A valine exposed on one helix, flanked by lysine and arginine side chains, marked the centre of the site on the target, a PRD domain-containing protein from Bacteroidota. An 86-residue minibinder faced this site with its first and third helices. All structures and effects on binding described here were computed rather than measured, and may be mistaken.

Target sequence: MKTASVKELKDELKYKDEKELINIVLRLSRFKKENKELLTYLLFEAHHEDDYVESVKAKLDEQFLSVNTRNIYYAKKGIRKILKEAKKFIRYSGNKETEVAILIHFCKLLQDFQPYYSQSKVLRDICTRQIVLIKVRISTLHEDLQYDFEQELNMIDY

Starting binder sequence: GINKIQVLREILAFLEDLLKNKNLSKDLTKAAKKIMKMVKKVLKAYDDGKTVKELSKEIADVFKAFEDFMDELGTAIDNQPPIDDN

Computed backbone of the complex, before any changes:
Amino acid sequence: MKTASVKELKDELKYKDEKELINIVLRLSRFKKENKELLTYLLFEAHHEDDYVESVKAKLDEQFLSVNTRNIYYAKKGIRKILKEAKKFIRYSGNKETEVAILIHFCKLLQDFQPYYSQSKVLRDICTRQIVLIKVRISTLHEDLQYDFEQELNMIDY
Amino acid sequence: GINKIQVLREILAFLEDLLKNKNLSKDLTKAAKKIMKMVKKVLKAYDDGKTVKELSKEIADVFKAFEDFMDELGTAIDNQPPIDDN
């Protein structure tokens, strides 16, 4: 089965009326959980970005408390899953400031995830990788935002 | 502000360590080495007297490549069996 190009899809969508477009969007939202989540962000969260950031941070807080700590293997698996979800929520927004804020919060939670953080090079490497990426993202922000995020980054980049 | 030259040095150090301590796929190894070459070229130009402003395009190219690499690295790690701590 071949798929149409983005240009072909756009050209076809232009000829749909409003009711047809709503039905197509709703069918996409039911097809996959991530489609429903992205649509929810676009319709209800995008104009309240600070609230979105706080809700994602709260979700990360919850997820860290729920990590299976039976042994280091399960703890590492749980942390990787949390990071994957954080990146998903970041991707829905596409906002660089949101990415920095969420990843800094993730790193704070990971460093406080003791004793596993201190015992596992894998967990420390996960944190190090995010910190370098955070620095790259901060460098492209407006100067006022860079200063604020640098203060937060200094708390975790030791 | 963020010192972009220092970030390039940190990227280089991270990739050097990664290549020593990880069994990466052939594609990821190639991508990491390409980024390292890009970083070394920019750092040499800076050491030879070029400014950050003059190097802005090259720095942006490195940052974009590194971001793409980190996304691919994260996906590859998620798909691997757990590795015991070394």
């Amino acid at each position: 089965m071949k798929t149409a190009s983005v240009k072909e899809l756009k050209d076809e969508l232009k000829y749909k009326d409003e009711k047809e477009l709503i039905n197509i969007v709703l069918r996409l939202s039911r097809f996959k959980k991530e489609n429903k989540e992205l649509l929810t962000y676009l319709l209800f969260e995008a104009h309240h970005e600070d609230d979105y950031v706080e809700s994602v941070k709260a979700k990360l807080d919850e997820q860290f408390l729920s990590v299976n700590t039976r042994n280091i293997y399960y703890a590492k698996k749980g942390i990787r899953k949390i990071l994957k979800e954080a990146k998903k929520f970041i991707r829905y927004s596409g906002n660089k400031e949101t990415e920095v804020a969420i990843l800094i919060h993730f790193c704070k939670l990971l460093q406080d995830f003791q004793p596993y953080y201190s015992q596992s090079k894998v967990l420390r490497d996960i944190c190090t990788r995010q910190i370098v990426l955070i620095k790259v993202r901060i460098s492209t922000l407006h100067e006022d935002l860079q200063y604020d995020f640098e203060q937060e980054l200094n708390m975790i980049d030791y | 502000g963020i010192n972009k030259i220092q970030v390039l040095r940190e990227i280089l150090a991270f990739l050097e360590d990664l290549l020593k301590n990880k069994n990466l796929s052939k594609d990821l190894t190639k991508a990491a080495k390409k980024i390292m070459k890009m970083v070394k070229k920019v750092l040499k130009a800076y050491d030879d007297g070029k400014t950050v402003k003059e190097l802005s395009k090259e720095i942006a190219d490195v940052f974009k490549a590194f971001e793409d690499f980190m996304d691919e690295l994260g996906t590859a790690i998620d798909n691997q069996p757990p590795i015991d701590d070394n």

At the outset, binder I11, F63, F66 and E67 surrounded that valine, target V136. Every swap was made in the binder, and each variant was built on and compared with the working design, meaning the best one so far.

The first variant combined D84W and N86D in the C-terminal tail, where neither original residue kept a steady contact with the target. The pair was predicted to be neutral. The tryptophan found no lasting partner, and the new aspartate only grazed target V122.

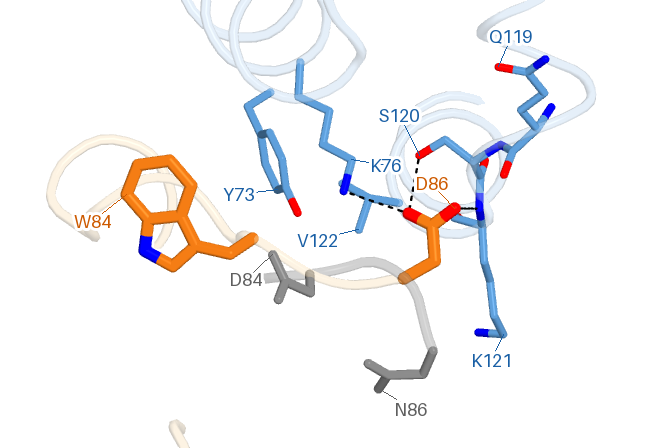
N86D and D84W near target Y73, K76, K121 and V122, with old side chains in gray, new ones in orange and target residues in blue. Only one of the repeated predictions is pictured each time, with dashes for its possible hydrogen bonds; only those that persist from model to model count as bonds in the text.

K22L changed a loop lysine with no stable contact, and P82Y replaced a tail proline that brushed target R80. Predicted binding stayed about the same. The leucine remained unengaged, while the tyrosine lay against target V122, a contact perhaps too peripheral to matter.

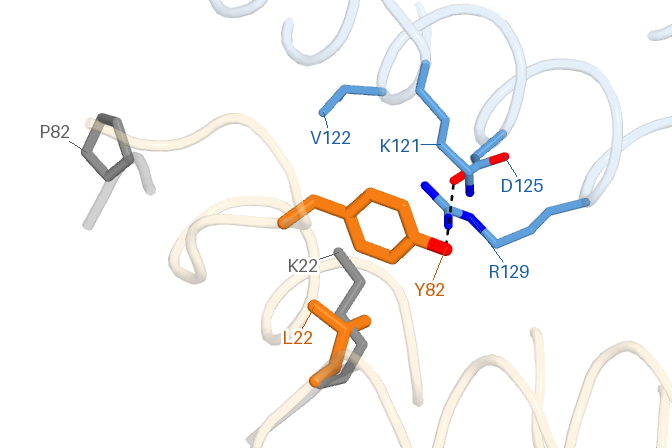
P82Y and K22L with target K121, V122, D125 and R129, the old binder overlaid on the new pose.

The same free lysine was swapped in K22E, alongside D85S, which removed a tail aspartate salt-bridged to target K76. This too was predicted to be neutral. The glutamate formed a salt bridge with target R129 and the serine lost touch with the target, so the changes may have cancelled, or neither bridge counted for much.

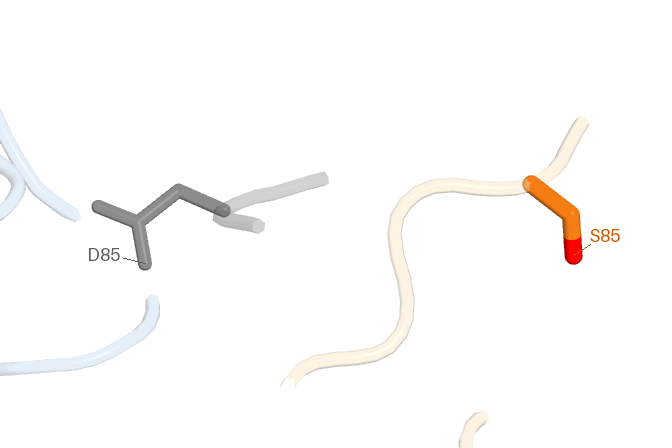
D85S, with the old binder overlaid on the new pose and no target residue near enough to draw.

In the third helix, binder E67 rested on target V136 and R137 and formed a salt bridge with the arginine. E67I was paired with I83Y, at a tail position without steady contact. The modelled effect was neutral. Isoleucine still lay against both target residues, suggesting that nonpolar contact could stand in for the bridge, and the tyrosine stayed free.

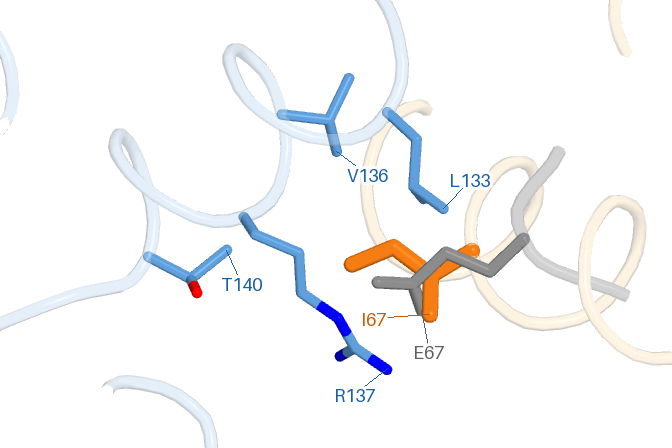
E67I beside target L133, V136, R137 and T140.

G1S altered the N-terminal glycine, which lightly touched target E150, and D85Y replaced the aspartate paired with target K76. The prediction hardly moved. Serine kept the same faint contact, and tyrosine made no steady one, so the tail's salt bridge appeared dispensable.

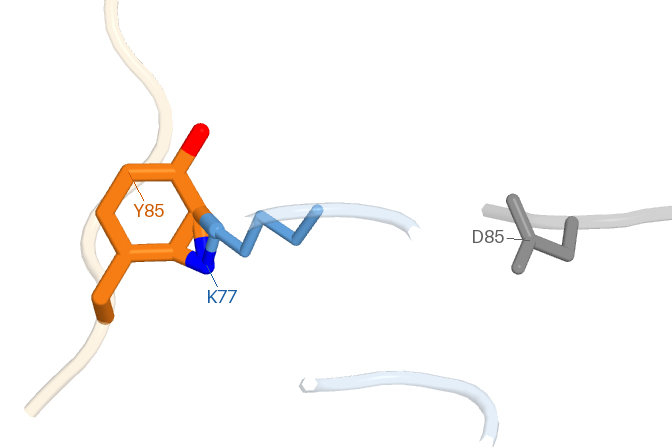
D85Y near target K77, with the old binder superimposed on the new pose.

Another variant again removed the partner of target K76 through D85Y and added D71E, at a third-helix position with no lasting target contact. These swaps were predicted to be neutral. Neither new side chain engaged the target, so the longer reach of glutamate apparently went unused.

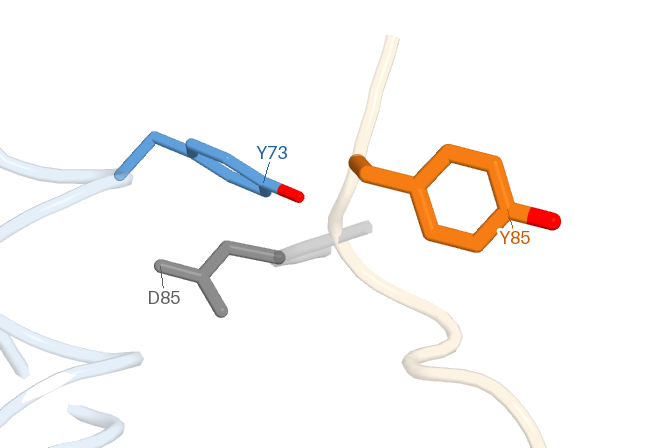
D85Y near target Y73, with the old binder superimposed on the new pose.

D78W enlarged a third-helix residue that skimmed target K84, while D85T took away the charge facing target K76. Once more the computed outcome was neutral. The tryptophan settled against target K88 and R91, the threonine made no steady contact, and the binder shifted on the target. Aromatic rings can lie along long basic side chains, but here that may only have traded one pose for a comparable one.

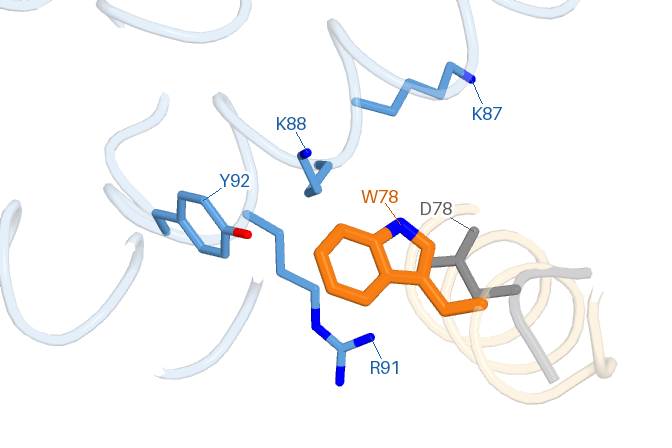
D78W with target K87, K88, R91 and Y92, the old binder overlaid on the new pose.

Binder F66, in the third helix, covered target V132 and V136. F66R was combined with D85M, another replacement for the partner of target K76. This variant was predicted to be strongly deleterious, and the binder could no longer be placed reliably on the target. Since other swaps at binder position 85 had been tolerated, the likelier cause was the arginine, which brought a positive charge to a nonpolar patch ringed by basic residues.

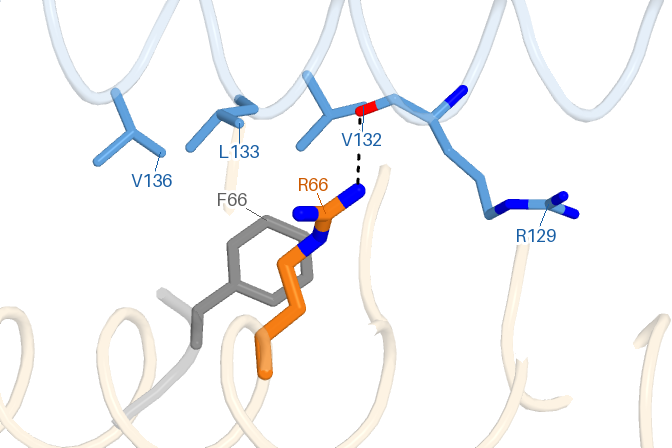
F66R with target R129, V132, L133 and V136.

E67R reversed the charge of the glutamate lying on target V136 and bridging to R137, and D78H replaced the aspartate at the edge of target K84. The combination was predicted to be deleterious. The new arginine sat close to target R137, and the histidine had no stable contact. Repulsion between the arginines was a plausible cause, given that simply losing the bridge in the E67I variant had been tolerated.

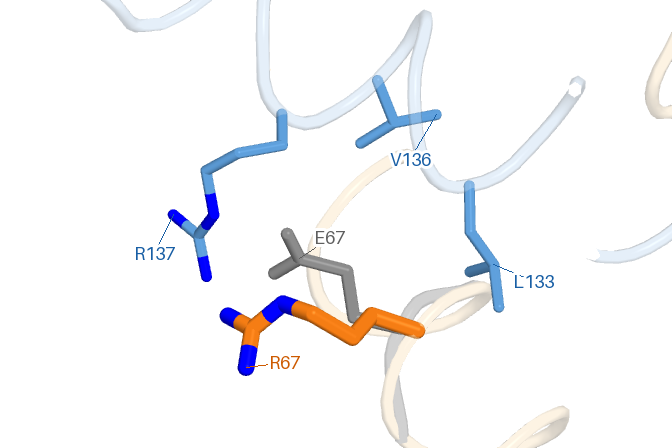
E67R beside target L133, V136 and R137.

F14Y and F66Y each added a hydroxyl to an interface ring, one in the first helix against target R129, the other over target V132 and V136. Predicted to be beneficial, this variant replaced the starting sequence as the working design. Binder Y14 stayed on target R129, and binder Y66 rested on target V136. Tyrosine may have suited the border between nonpolar and charged surface, but the contacts showed no clear reason for the gain, and neither swap was tested alone.

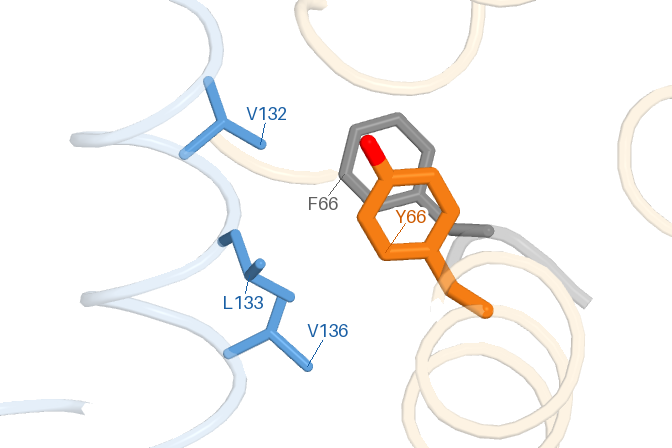
F66Y with target V132, L133 and V136.

Near the N-terminus, binder I2 now lay against target K135, I138 and E150. I2M was made together with D84T, at an unengaged tail position. The predicted effect was strongly deleterious. Methionine kept those neighbours, reached target S139 and made backbone hydrogen bonds to target Q146 and E150. Binder E10 also gained contact with target K135, while the threonine stayed free. These contacts did not explain the loss.

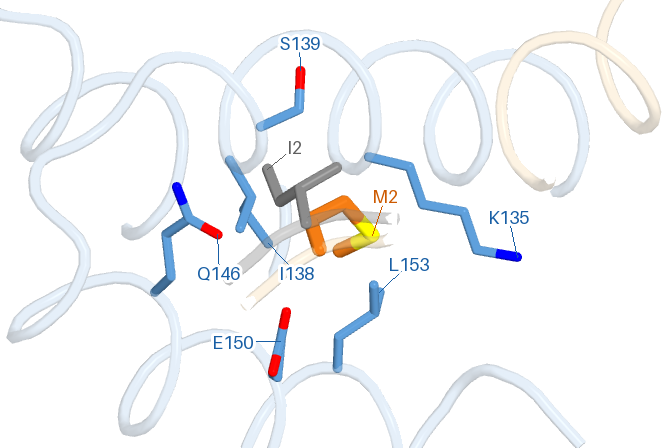
I2M among target K135, I138, S139, Q146, E150 and L153, the old binder overlaid on the new pose.

The same I2M swap was then paired with M70D, which replaced a third-helix methionine resting on target L133. This pair was predicted to be beneficial, and both swaps entered the working design. Binder M2 made the same contacts as in the preceding variant. Binder D70 stayed against target L133 and added a salt bridge and a backbone hydrogen bond with target R129. Elsewhere, binder I11 gained contact with target V136, binder E10 met target K135 but neared the like charge of target D157, and binder D71 lost a bridge to target R137. The contrast with the preceding variant suggested that an acid suited this basic flank, although D84T also differed between them.

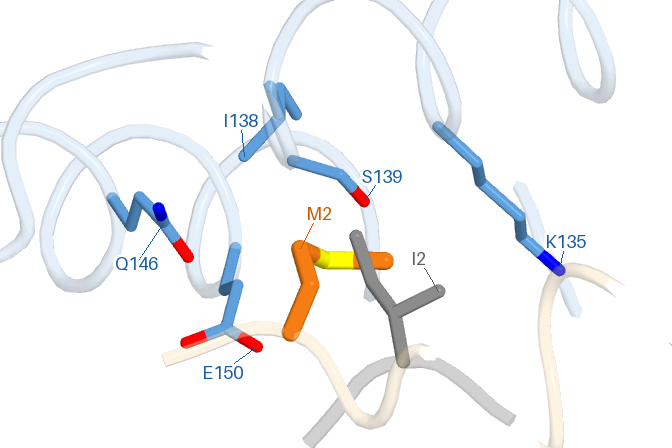
I2M with target K135, I138, S139, Q146 and E150.

I11V shortened a first-helix side chain touching target V136, and E67L replaced the glutamate that lay on target V136 and paired with R137. Together they were predicted to be beneficial and were carried forward. The valine only brushed target V132 and V136, the leucine covered target V136 and R137 without the bridge, and binder F63 gained contact with target T140. The nonpolar centre may have fitted together more closely, though the share due to each swap was unknown.

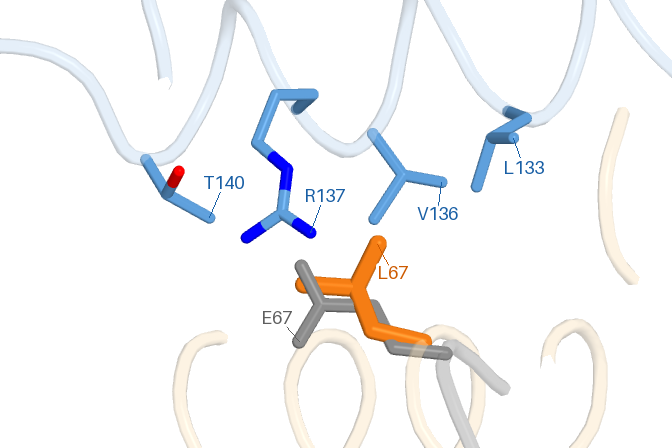
E67L beside target L133, V136, R137 and T140.

By this stage binder D78 leaned on target K84, and binder D84 grazed target K76 and V122. Removing both charges with D78N and D84T was predicted to be neutral, and the working design stood. Asparagine preserved the contact with target K84, which therefore seemed not to need a charge, while threonine lost the faint tail contacts.

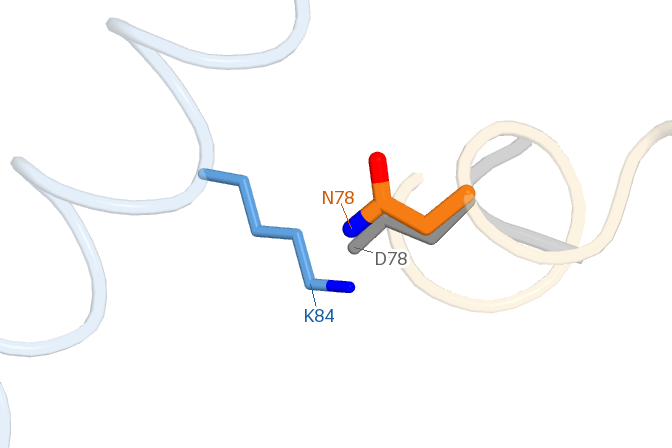
D78N next to target K84.

Y14D removed a ring that now spanned target T128, R129 and V132, and P81E changed a tail proline with no steady contact. The modelled result was deleterious. The aspartate formed a salt bridge with target R129 but gave up the ring's other contacts, and the glutamate found no partner. Binder Y66 gained target L133, but binder F63 left target T140, binder D70 lost its hydrogen bond to target R129, and like charges drew together elsewhere. A charge pair probably could not replace the broad aromatic surface.

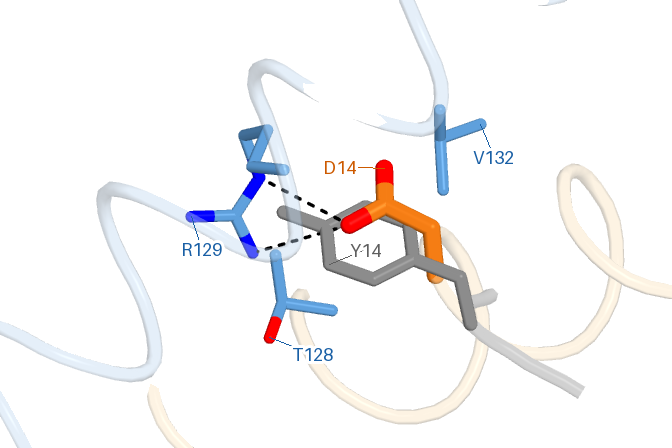
Y14D with target T128, R129 and V132.

F63G stripped away a third-helix ring lying across target V136, S139 and T140, while D70H replaced the aspartate now bridged to target K87 and R129. The variant was predicted to be deleterious. Glycine scarcely reached target V136. Histidine hydrogen-bonded to target K87 and lay against target R129 and L133, but formed no salt bridges. Lost nonpolar cover, lost charge pairing or both could have been responsible.

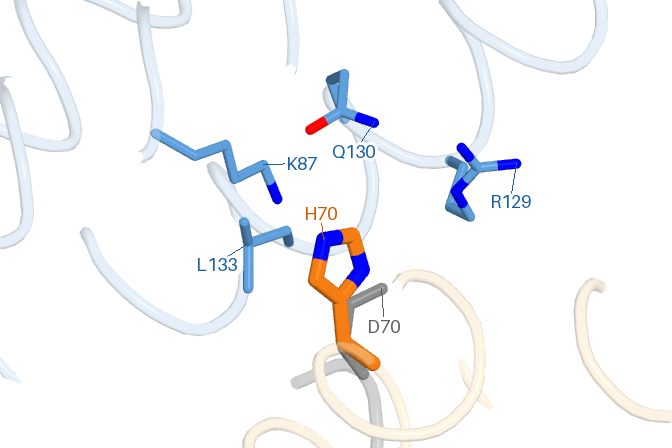
D70H among target K87, R129, Q130 and L133.

The best design overall carried I2M, I11V, F14Y, F66Y, E67L and M70D. Relative to the start, these swaps together were predicted to be strongly beneficial, and the interface was modelled with confidence.

Final binder sequence: GMNKIQVLREVLAYLEDLLKNKNLSKDLTKAAKKIMKMVKKVLKAYDDGKTVKELSKEIADVFKAYLDFDDELGTAIDNQPPIDDN

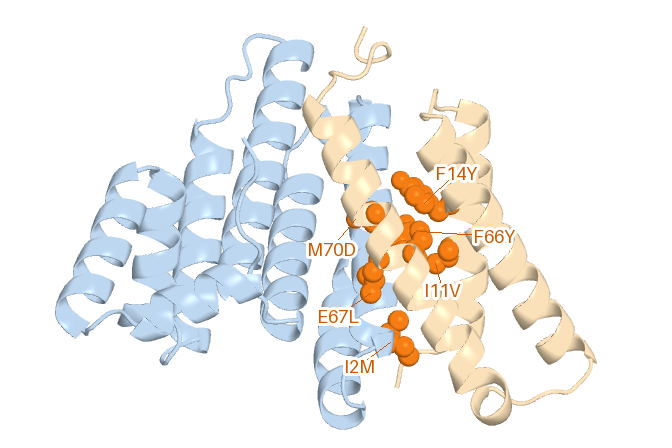
The whole final complex, with the target in pale blue, the binder in pale orange and side chains that differ from the start as orange spheres.

For this target, the predictions favored a binder that covered V136 and its neighbours with large, uncharged side chains: aromatic rings at binder positions 63 and 66 and leucine at 67, with a smaller valine alongside at 11. On the basic flank they favored tyrosine at binder position 14, across target T128, R129 and V132, and aspartate at 70, paired with target K87 and R129. Binder M2, V7 and E10 lined target K135, although the evidence for methionine was mixed. Tail swaps offered no clear predicted gain. Because all swaps came in pairs, the preferences at single positions remained inferences. With that caveat, the predictions argued against positive charge at binder positions 66 and 67, against trading the rings at 14 or 63 for small residues, and against giving up the acid at 70.